# Design review: a minibinder against a Bacilli DUF5655 protein

The starting design was a helical minibinder of 67 residues, modelled with its second and third helices lying against a largely helical face of the target, a DUF5655 domain-containing protein from Bacilli. All structures and outcomes here came from computer prediction, and none from a laboratory measurement.

Target sequence: MSEDVTFDLGAAAWRHAHGDEESYLEALAERLTRSLPSLVAVHRESHLFSKIHPLSRIEVQLDPDTYLLVKEHARWVPRKAKMVRGIILSTHELSLTEWLGELSQAITTYAQAHREARQSLEDFLL

Starting binder sequence: SEEFEEALEELERMVKSDDEEVKEKLLEKFQEFIEKFMKEGDLDSFEAALFMAGALDLLIEFVERNQ

Folding the sequences together gives this model.
């Protein structure tokens, strides 16, 4: 029974703190940049006399795929691209939920590969 | 959706654990959760995106703690 539901701030905050797409994407961009800075590029609008720099693009490079979230015609369009040596071989649109899910799967694969590489080095040194 | 909420709470507890055996299983559990949610969940709602964002946040926290 959930009468004394104690949400952990991370999970609970995410489920309830972001009431619209723009606020959620700002939070996501911040978390990705902090956690995976070498894989993530964030782009913002820049106008000469504006103090506001709203988010315009999130790129997460998790070879062989690049996960793109780009503001086009006042709408956010999630895409997944395959790139080789800077050349886009294919791209296709996803729903936001699909994009988040596939991105999560890619991050999981990335994390597993780094864990396996660390284990192999430890085995070699033994 | 209650089933997915319980699964997400379990993932949260596992991310915060110091037990190395739990950490070794955590990435597999994330993959299982994501696959099940994408197969069975209502993927077209904004609430579904919020659930996946919560799972992603926990995954990123795990990666940070294990670098």
């Amino acid at each position: 029974m959930s009468e004394d539901v104690t949400f952990d701030l991370g999970a609970a905050a995410w489920r309830h703190a972001h009431g619209d797409e723009e606020s959620y994407l700002e939070a996501l961009a911040e978390r990705l940049t902090r956690s995976l800075p070498s894989l993530v590029a964030v782009h913002r609008e820049s106008h000469l006399f504006s103090k506001i720099h709203p988010l315009s693009r999130i790129e997460v490079q998790l070879d062989p795929d690049t996960y793109l979230l780009v503001k086009e015609h006042a709408r956010w369009v999630p895409r997944k691209a395959k790139m080789v040596r800077g050349i886009i071989l294919s791209t296709h649109e996803l729903s936001l939920t699909e994009w988040l899910g596939e991105l999560s799967q890619a991050i999981t694969t990335y994390a597993q590969a780094h864990r396996e590489a660390r284990q192999s080095l430890e085995d070699f040194l033994l | 959706s209650e089933e997915f909420e319980e699964a997400l709470e379990e993932l949260e507890r596992m991310v915060k654990s110091d037990d190395e055996e739990v950490k070794e299983k955590l990435l597999e559990k994330f993959q299982e959760f994501i696959e099940k949610f994408m197969k069975e969940g209502d993927l077209d709602s904004f609430e579904a995106a919020l659930f996946m964002a919560g799972a992603l946040d926990l995954l990123i926290e795990f990666v940070e703690r294990n670098q």

On the binder's second helix, Lys23 and Glu24 made backbone hydrogen bonds to target Arg115, while Leu27, Ile34 and Met38 lay along the target helix running from Thr97 to Arg115. Binder Leu43, in the following loop, rested on target Thr97. From the third helix, Met52, Ala53, Leu56, Leu59 and Ile60 covered a mostly nonpolar target surface that included Tyr24, Leu28, Leu32, Leu100 and Ile107. Beside them, binder Asp57 and Glu64 formed salt bridges with target Arg31 and Arg34, respectively.

Each candidate was made from, and compared with, the working design, meaning the best design up to that point.

## 1. Lys23Tyr and Ser45Leu

Predicted binding strength for the candidate with Lys23Tyr and Ser45Leu was lower than for the working design. Binder Lys23 had made a backbone hydrogen bond to target Arg115, and Ser45, in the loop, had only grazed target Thr97.

The edits removed a positive charge and put bulkier groups at both sites. The candidate could not be placed reliably on the target, so its new contacts were unknown, and the loss could not be assigned to either edit. Both were dropped.

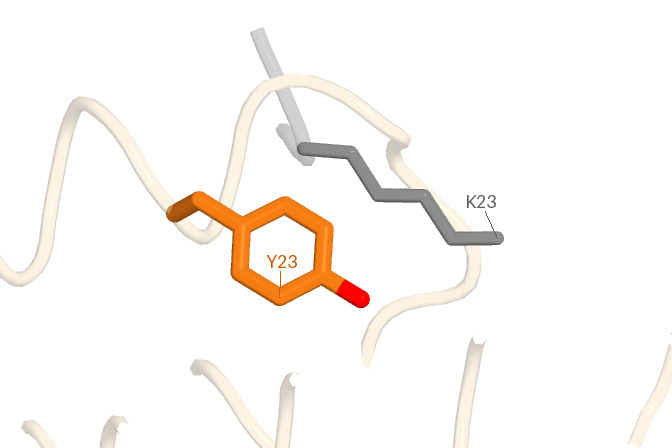
Lys23Tyr is overlaid on the earlier design's pose, with the old side chain gray and the new one orange; target residues, blue in close-ups, are too distant to appear here. Each close-up shows one of several predicted models, with close polar atoms joined by dashes; a bond that most other predictions lack is treated as absent in the text.

## 2. Leu27His

Leu27His was worth a look, because it impaired predicted binding. On the binder's second helix, Leu27 had rested against target Thr108, Ala111 and Gln112.

Threonine and glutamine are polar, but their carbon atoms can support a leucine, as can alanine's methyl group. A flat, more polar histidine ring may have suited that surface less well, although no dependable bound structure emerged to check this. Leu27 stayed.

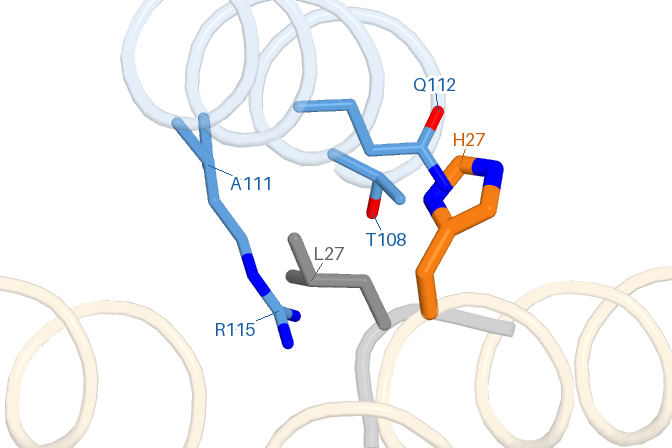
Leu27His is superimposed on the earlier design's pose, beside target Thr108, Ala111, Gln112 and Arg115.

## 3. Glu35Thr and Met52Gln

When Glu35Thr and Met52Gln were made together, computed binding went down. Binder Glu35 had been in only marginal contact with target Gln105, whereas Met52 had lain against target Leu100 and Gly101.

Glutamine has roughly the reach of methionine but ends in an amide that needs hydrogen-bond partners, a plausible cost on this nonpolar patch. Threonine also favors a helix less than glutamate does. Either edit could have been responsible, and the candidate's position on the target was uncertain. Neither was kept.

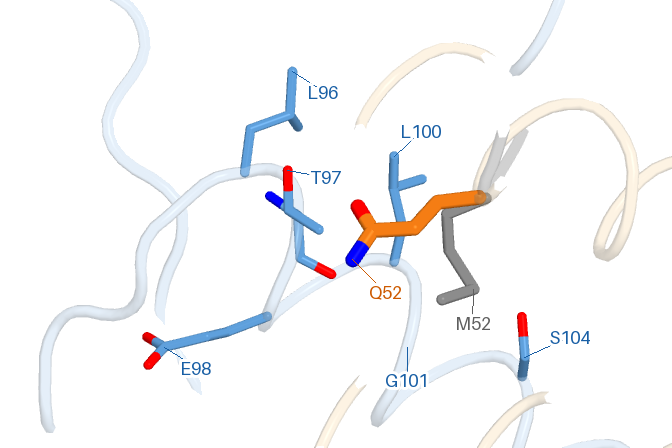
Met52Gln is shown on the earlier design's pose, with nearby target residues including Thr97, Leu100, Gly101 and Ser104.

## 4. Leu56Lys

The binder was altered by Leu56Lys, and its modelled grip on the target loosened. Leu56 sat in the middle of the binder's third helix, where it touched target Leu28 and Ser104 and so spanned two target helices.

Lysine would bring a charge into this largely nonpolar area, and stripping water from that charge is costly. This remained an inference, since the prediction did not settle on a trustworthy arrangement. The edit was discarded.

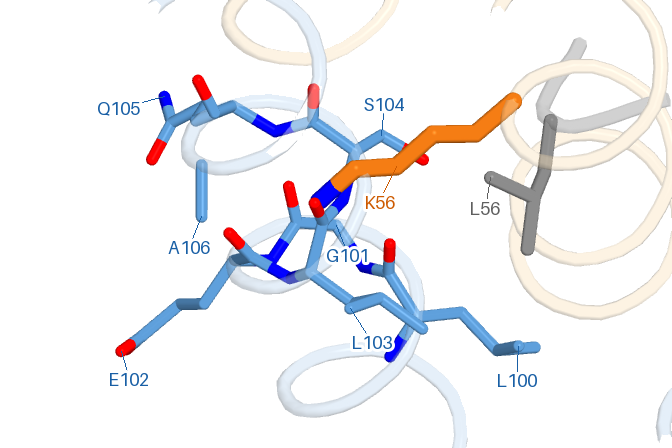
Leu56Lys is laid onto the earlier design's pose, next to the target stretch from Leu100 to Ala106.

## 5. Leu56Asn

Setting Leu56Asn against the working design gave the advantage in predicted binding to the working design. Asparagine branches at the same point as leucine, but it presents a polar amide where leucine had offered two methyl groups to target Leu28 and Ser104.

Its contacts could not be established. Still, a loss with a neutral residue suggested that avoiding charge was not enough at this position. The leucine was retained.

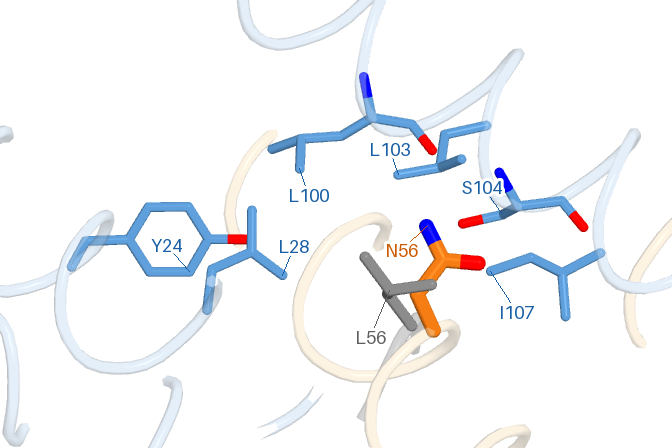
Leu56Asn is overlaid on the earlier design's pose, among target Tyr24, Leu28, Leu100, Leu103, Ser104 and Ile107.

## 6. Leu56Glu

Binding for the Leu56Glu candidate was predicted to be weaker than for the working design. The edit put a carboxylate where the binder's leucine had met target Leu28 and Ser104, and it left no convincing bound arrangement.

With both signs of charge now disfavored, the likelier explanation was lost nonpolar packing, more than repulsion from any particular target residue. The working design was unchanged.

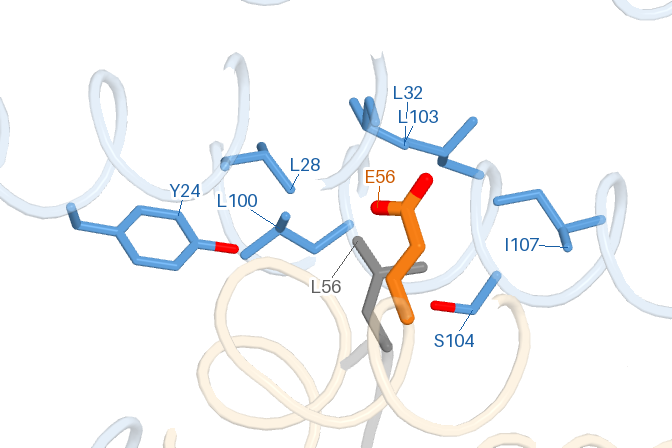
Leu56Glu is set on the earlier design's pose, with target residues including Leu28, Leu32, Leu100, Ser104 and Ile107.

## 7. Leu56Ile

Leu56Ile merited attention because it weakened computed binding. Isoleucine matches leucine in size and is similarly hydrophobic, so polarity could not account for this result.

Its branch lies closer to the backbone, which changes its shape and makes it less comfortable in a helix. It may have been unable to reach target Leu28 and Ser104 as leucine had, though its placement was too doubtful to show this. The edit was not carried forward.

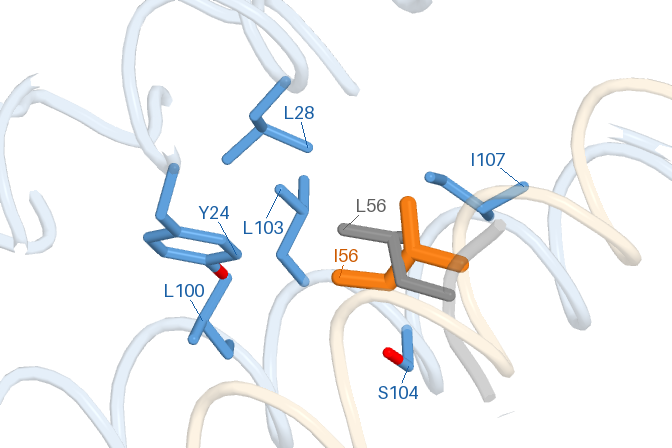
Leu56Ile is shown with target Tyr24, Leu28, Leu100, Leu103, Ser104 and Ile107.

## 8. Leu56Ala

With Leu56Ala in the binder, predicted binding fell. Alanine is nonpolar and forms helices readily, but its single methyl group would probably leave a gap beside target Leu28 and Ser104. No reliable new contacts could be read.

Taken together, the substitutions at binder position 56 suggested a need for hydrophobicity, sufficient volume and leucine's particular shape. Leu56 remained in the working design.

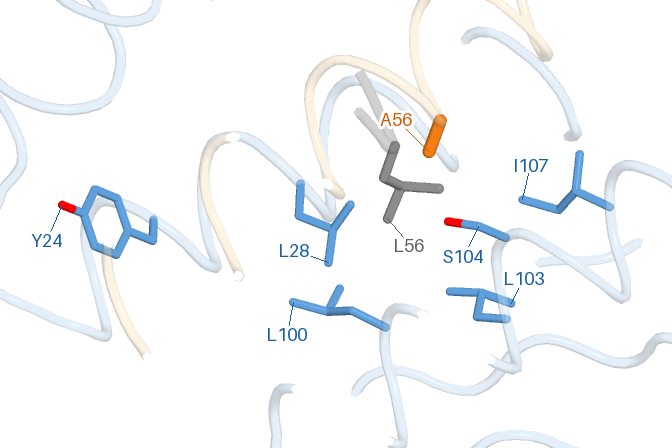
Leu56Ala appears among target Tyr24, Leu28, Leu100, Leu103, Ser104 and Ile107.

## 9. Leu43Phe

The binder received Leu43Phe, and its predicted hold on the target slackened. Leu43, in the loop between the second and third helices, had leaned on target Thr97.

Phenylalanine kept the position hydrophobic but added a larger, rigid ring, which may have crowded the contact or shifted the loop. The modelled complex was too uncertain to distinguish these possibilities, and the edit was set aside.

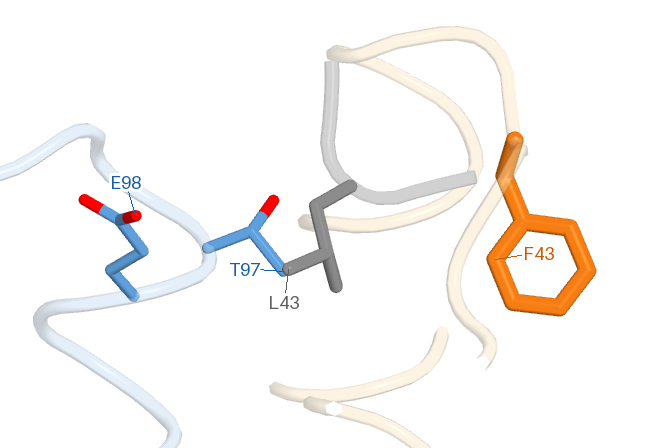
Leu43Phe is superimposed on the earlier design's pose, near target Thr97 and Glu98.

## 10. Ser45Phe

Between Ser45Phe and the working design, computed binding favored the working design. Binder Ser45 had only brushed target Thr97, and the phenylalanine candidate could not be positioned with confidence.

A small polar residue may have helped the loop turn into the third helix. The earlier loss involving Ser45Leu was consistent with that idea, although that candidate also carried Lys23Tyr. Ser45 was kept.

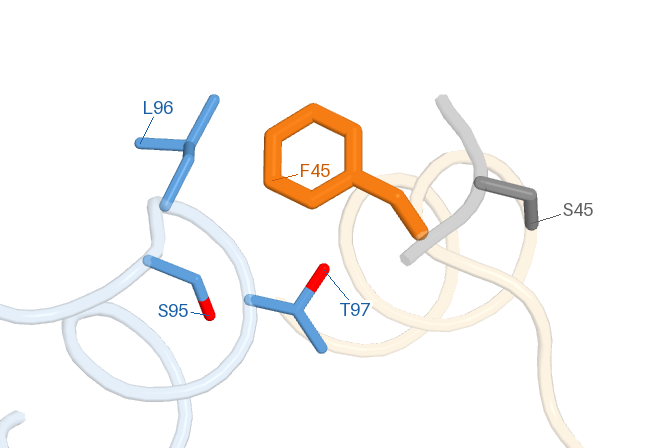
Ser45Phe is laid onto the earlier design's pose, beside target Ser95, Leu96 and Thr97.

## 11. Asp57Glu

Predicted binding strength for the Asp57Glu candidate was higher than for the working design. On the binder's third helix, Asp57 had engaged target Arg31 through packing, a backbone hydrogen bond and a salt bridge. Glu57 instead made a hydrogen bond to target Tyr24.

Elsewhere, binder Glu64 gained a salt bridge with target Arg31, and binder Val63 came against target Ser35. Glutamate's extra methylene may have let it reach a new partner while the arginine stayed paired with an acid, a benefit that could depend on the surrounding residues. Asp57Glu entered the working design.

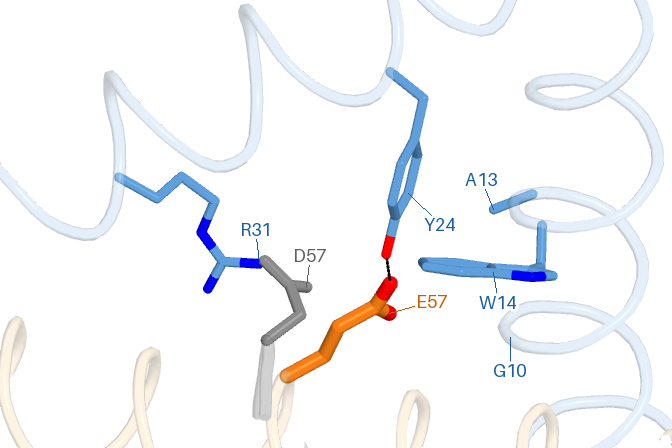
Asp57Glu is shown with target Gly10, Ala13, Trp14, Tyr24 and Arg31.

## 12. Leu50Lys

Leu50Lys deserved a look, because it improved predicted binding. Leu50, early in the binder's third helix, had packed against target Ala11 and Trp14, whereas Lys50 only skimmed target His18.

The new contacts lay elsewhere: binder Gln31 met target Thr108, binder Ala49 met target Leu96, and binder Glu57 hydrogen-bonded to target Trp14. Binder Val63 lost its contact with target Ser35. Lysine can keep its charged tip in water at an interface edge, which may have allowed the binder to settle differently, but its own contact did not explain the gain. The edit was carried forward.

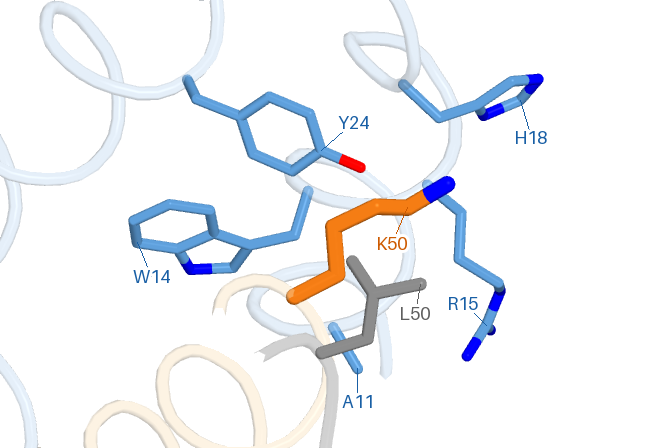
Leu50Lys is shown beside target Ala11, Trp14, Arg15, His18 and Tyr24.

## 13. Ile60Leu

When Ile60Leu was made, computed binding went up. Binder Ile60 had lain against target Arg31 and Leu32. Leu60 kept both contacts and added packing and a backbone hydrogen bond with target Ser35.

Nearby, binder Glu64 gained packing against target Arg34 but lost its hydrogen bond to Ser35. Farther away, binder Ala49 stopped packing against target Thr97. Moving the side-chain branch away from the backbone probably suited both the binder's helix and the surface it faced. Ile60Leu joined Asp57Glu and Leu50Lys in the working design.

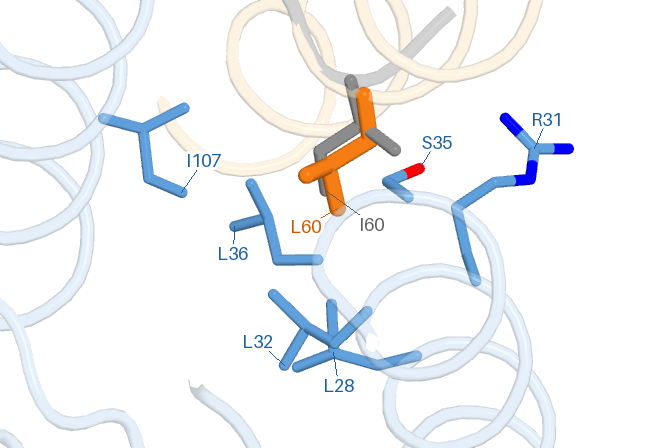
Ile60Leu appears with target Leu28, Arg31, Leu32, Ser35, Leu36 and Ile107.

## 14. Glu57Asp

The binder was altered by Glu57Asp, which left its modelled grip about as it was. In the current working design, Glu57 made a backbone hydrogen bond to target Arg31. The restored aspartate formed a salt bridge with the same residue.

Glutamate's earlier bonds to target Tyr24 and Trp14 were no longer evident, which might explain why the longer acid had ceased to offer an advantage. With no clear gain from the reversal, Glu57 stayed.

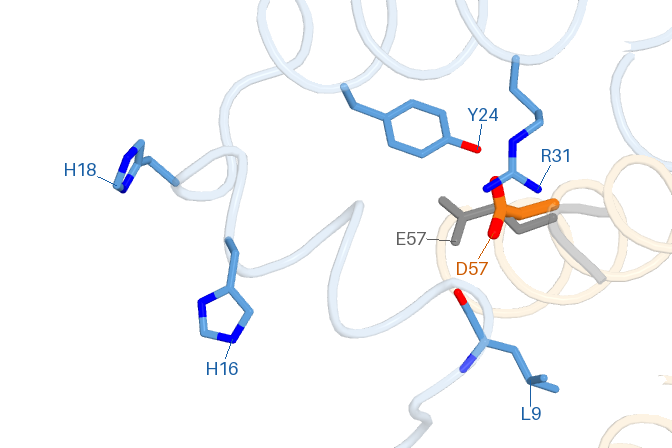
Glu57Asp is shown with target Leu9, His16, His18, Tyr24 and Arg31.

## 15. Ala49Leu

Ala49Leu against the working design was roughly a tie in predicted binding. On the binder's third helix, Ala49 had made a backbone hydrogen bond to target Thr97. Leu49 instead rested on target Leu96, and binder Leu43 also lost a backbone hydrogen bond to Thr97.

The larger side chain seemed to fit, but its added nonpolar contact may only have offset the lost hydrogen bonds. The working design kept Ala49.

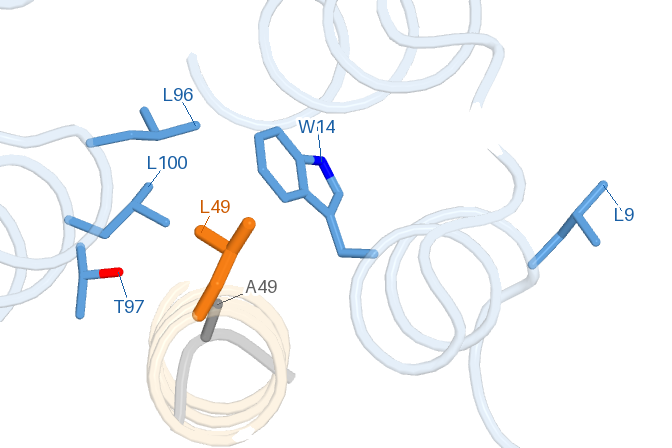
Ala49Leu is shown near target Leu9, Trp14, Leu96, Thr97 and Leu100.

## 16. Phe51Ile and Glu57Asp

The candidate combining Phe51Ile and Glu57Asp was predicted to bind more strongly than the working design. Position 51, on the binder's third helix, had no consistent target contact with either side chain. Asp57 kept the backbone hydrogen bond that Glu57 had made to target Arg31 and added a salt bridge.

On the second helix, binder Glu28 gained a salt bridge with target Arg115, and binder Gln31 a hydrogen bond to target Gln112. Binder Leu27 lost contact with target Thr108, and binder Glu64 lost its salt bridge with target Arg31.

Glu57Asp alone had made little difference to this same working design, so Phe51Ile appeared to matter, either independently or together with the aspartate. It may have adjusted how the binder's helices packed together, but it was never tried alone. Both edits were kept.

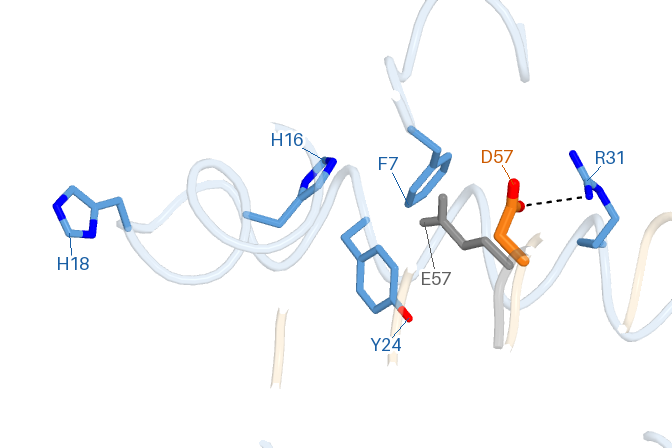
Glu57Asp is shown with target Phe7, His16, His18, Tyr24 and Arg31.

## The resulting design

Candidate 16 was the best overall, with a confidently modelled interface and far better predicted binding than the starting design. It differed from the start by Leu50Lys, Phe51Ile and Ile60Leu, since position 57 had returned to aspartate.

Final binder sequence: SEEFEEALEELERMVKSDDEEVKEKLLEKFQEFIEKFMKEGDLDSFEAAKIMAGALDLLLEFVERNQ

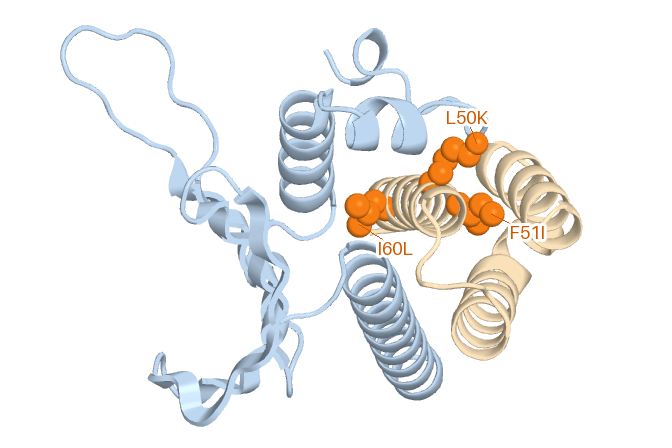
The whole final complex is shown with the target pale blue, the binder pale orange and the side chains that differ from the start as orange spheres.

## What this target wants from a binder

The predictions favored a nonpolar strip along the binder's third helix: Met52 against target Leu100 and Gly101, Ala53 against Tyr24, Leu56 and Leu59 around Ser104, and Leu60 against Arg31, Leu32 and Ser35. Shape appeared to matter, as leucine outranked isoleucine at both 56 and 60. Binder Leu27, Ile34, Met38 and Leu43 supplied a second hydrophobic row along the target helix from Thr97 to Gln112.

Around these rows, the favored design paired binder acids with target arginines: Glu28 with Arg115, Asp57 with Arg31, and Glu64 with Arg34. Either acid served at 57, with the preference depending on the rest of the binder. Lysine was favored over leucine at binder position 50 and, in the final model, lay with Phe46 against target Trp14. Isoleucine at 51 was favored in combination with Asp57.

The predictions argued against charged, polar, small or beta-branched replacements for binder Leu56, histidine at 27, and phenylalanine at loop positions 43 and 45. Lys23Tyr with Ser45Leu, and Glu35Thr with Met52Gln, were disfavored as pairs, and leucine at 49 brought no clear benefit. Overall, they favored well-fitted leucines at the center, no added bulk in the loop, and charged or polar side chains at the rim.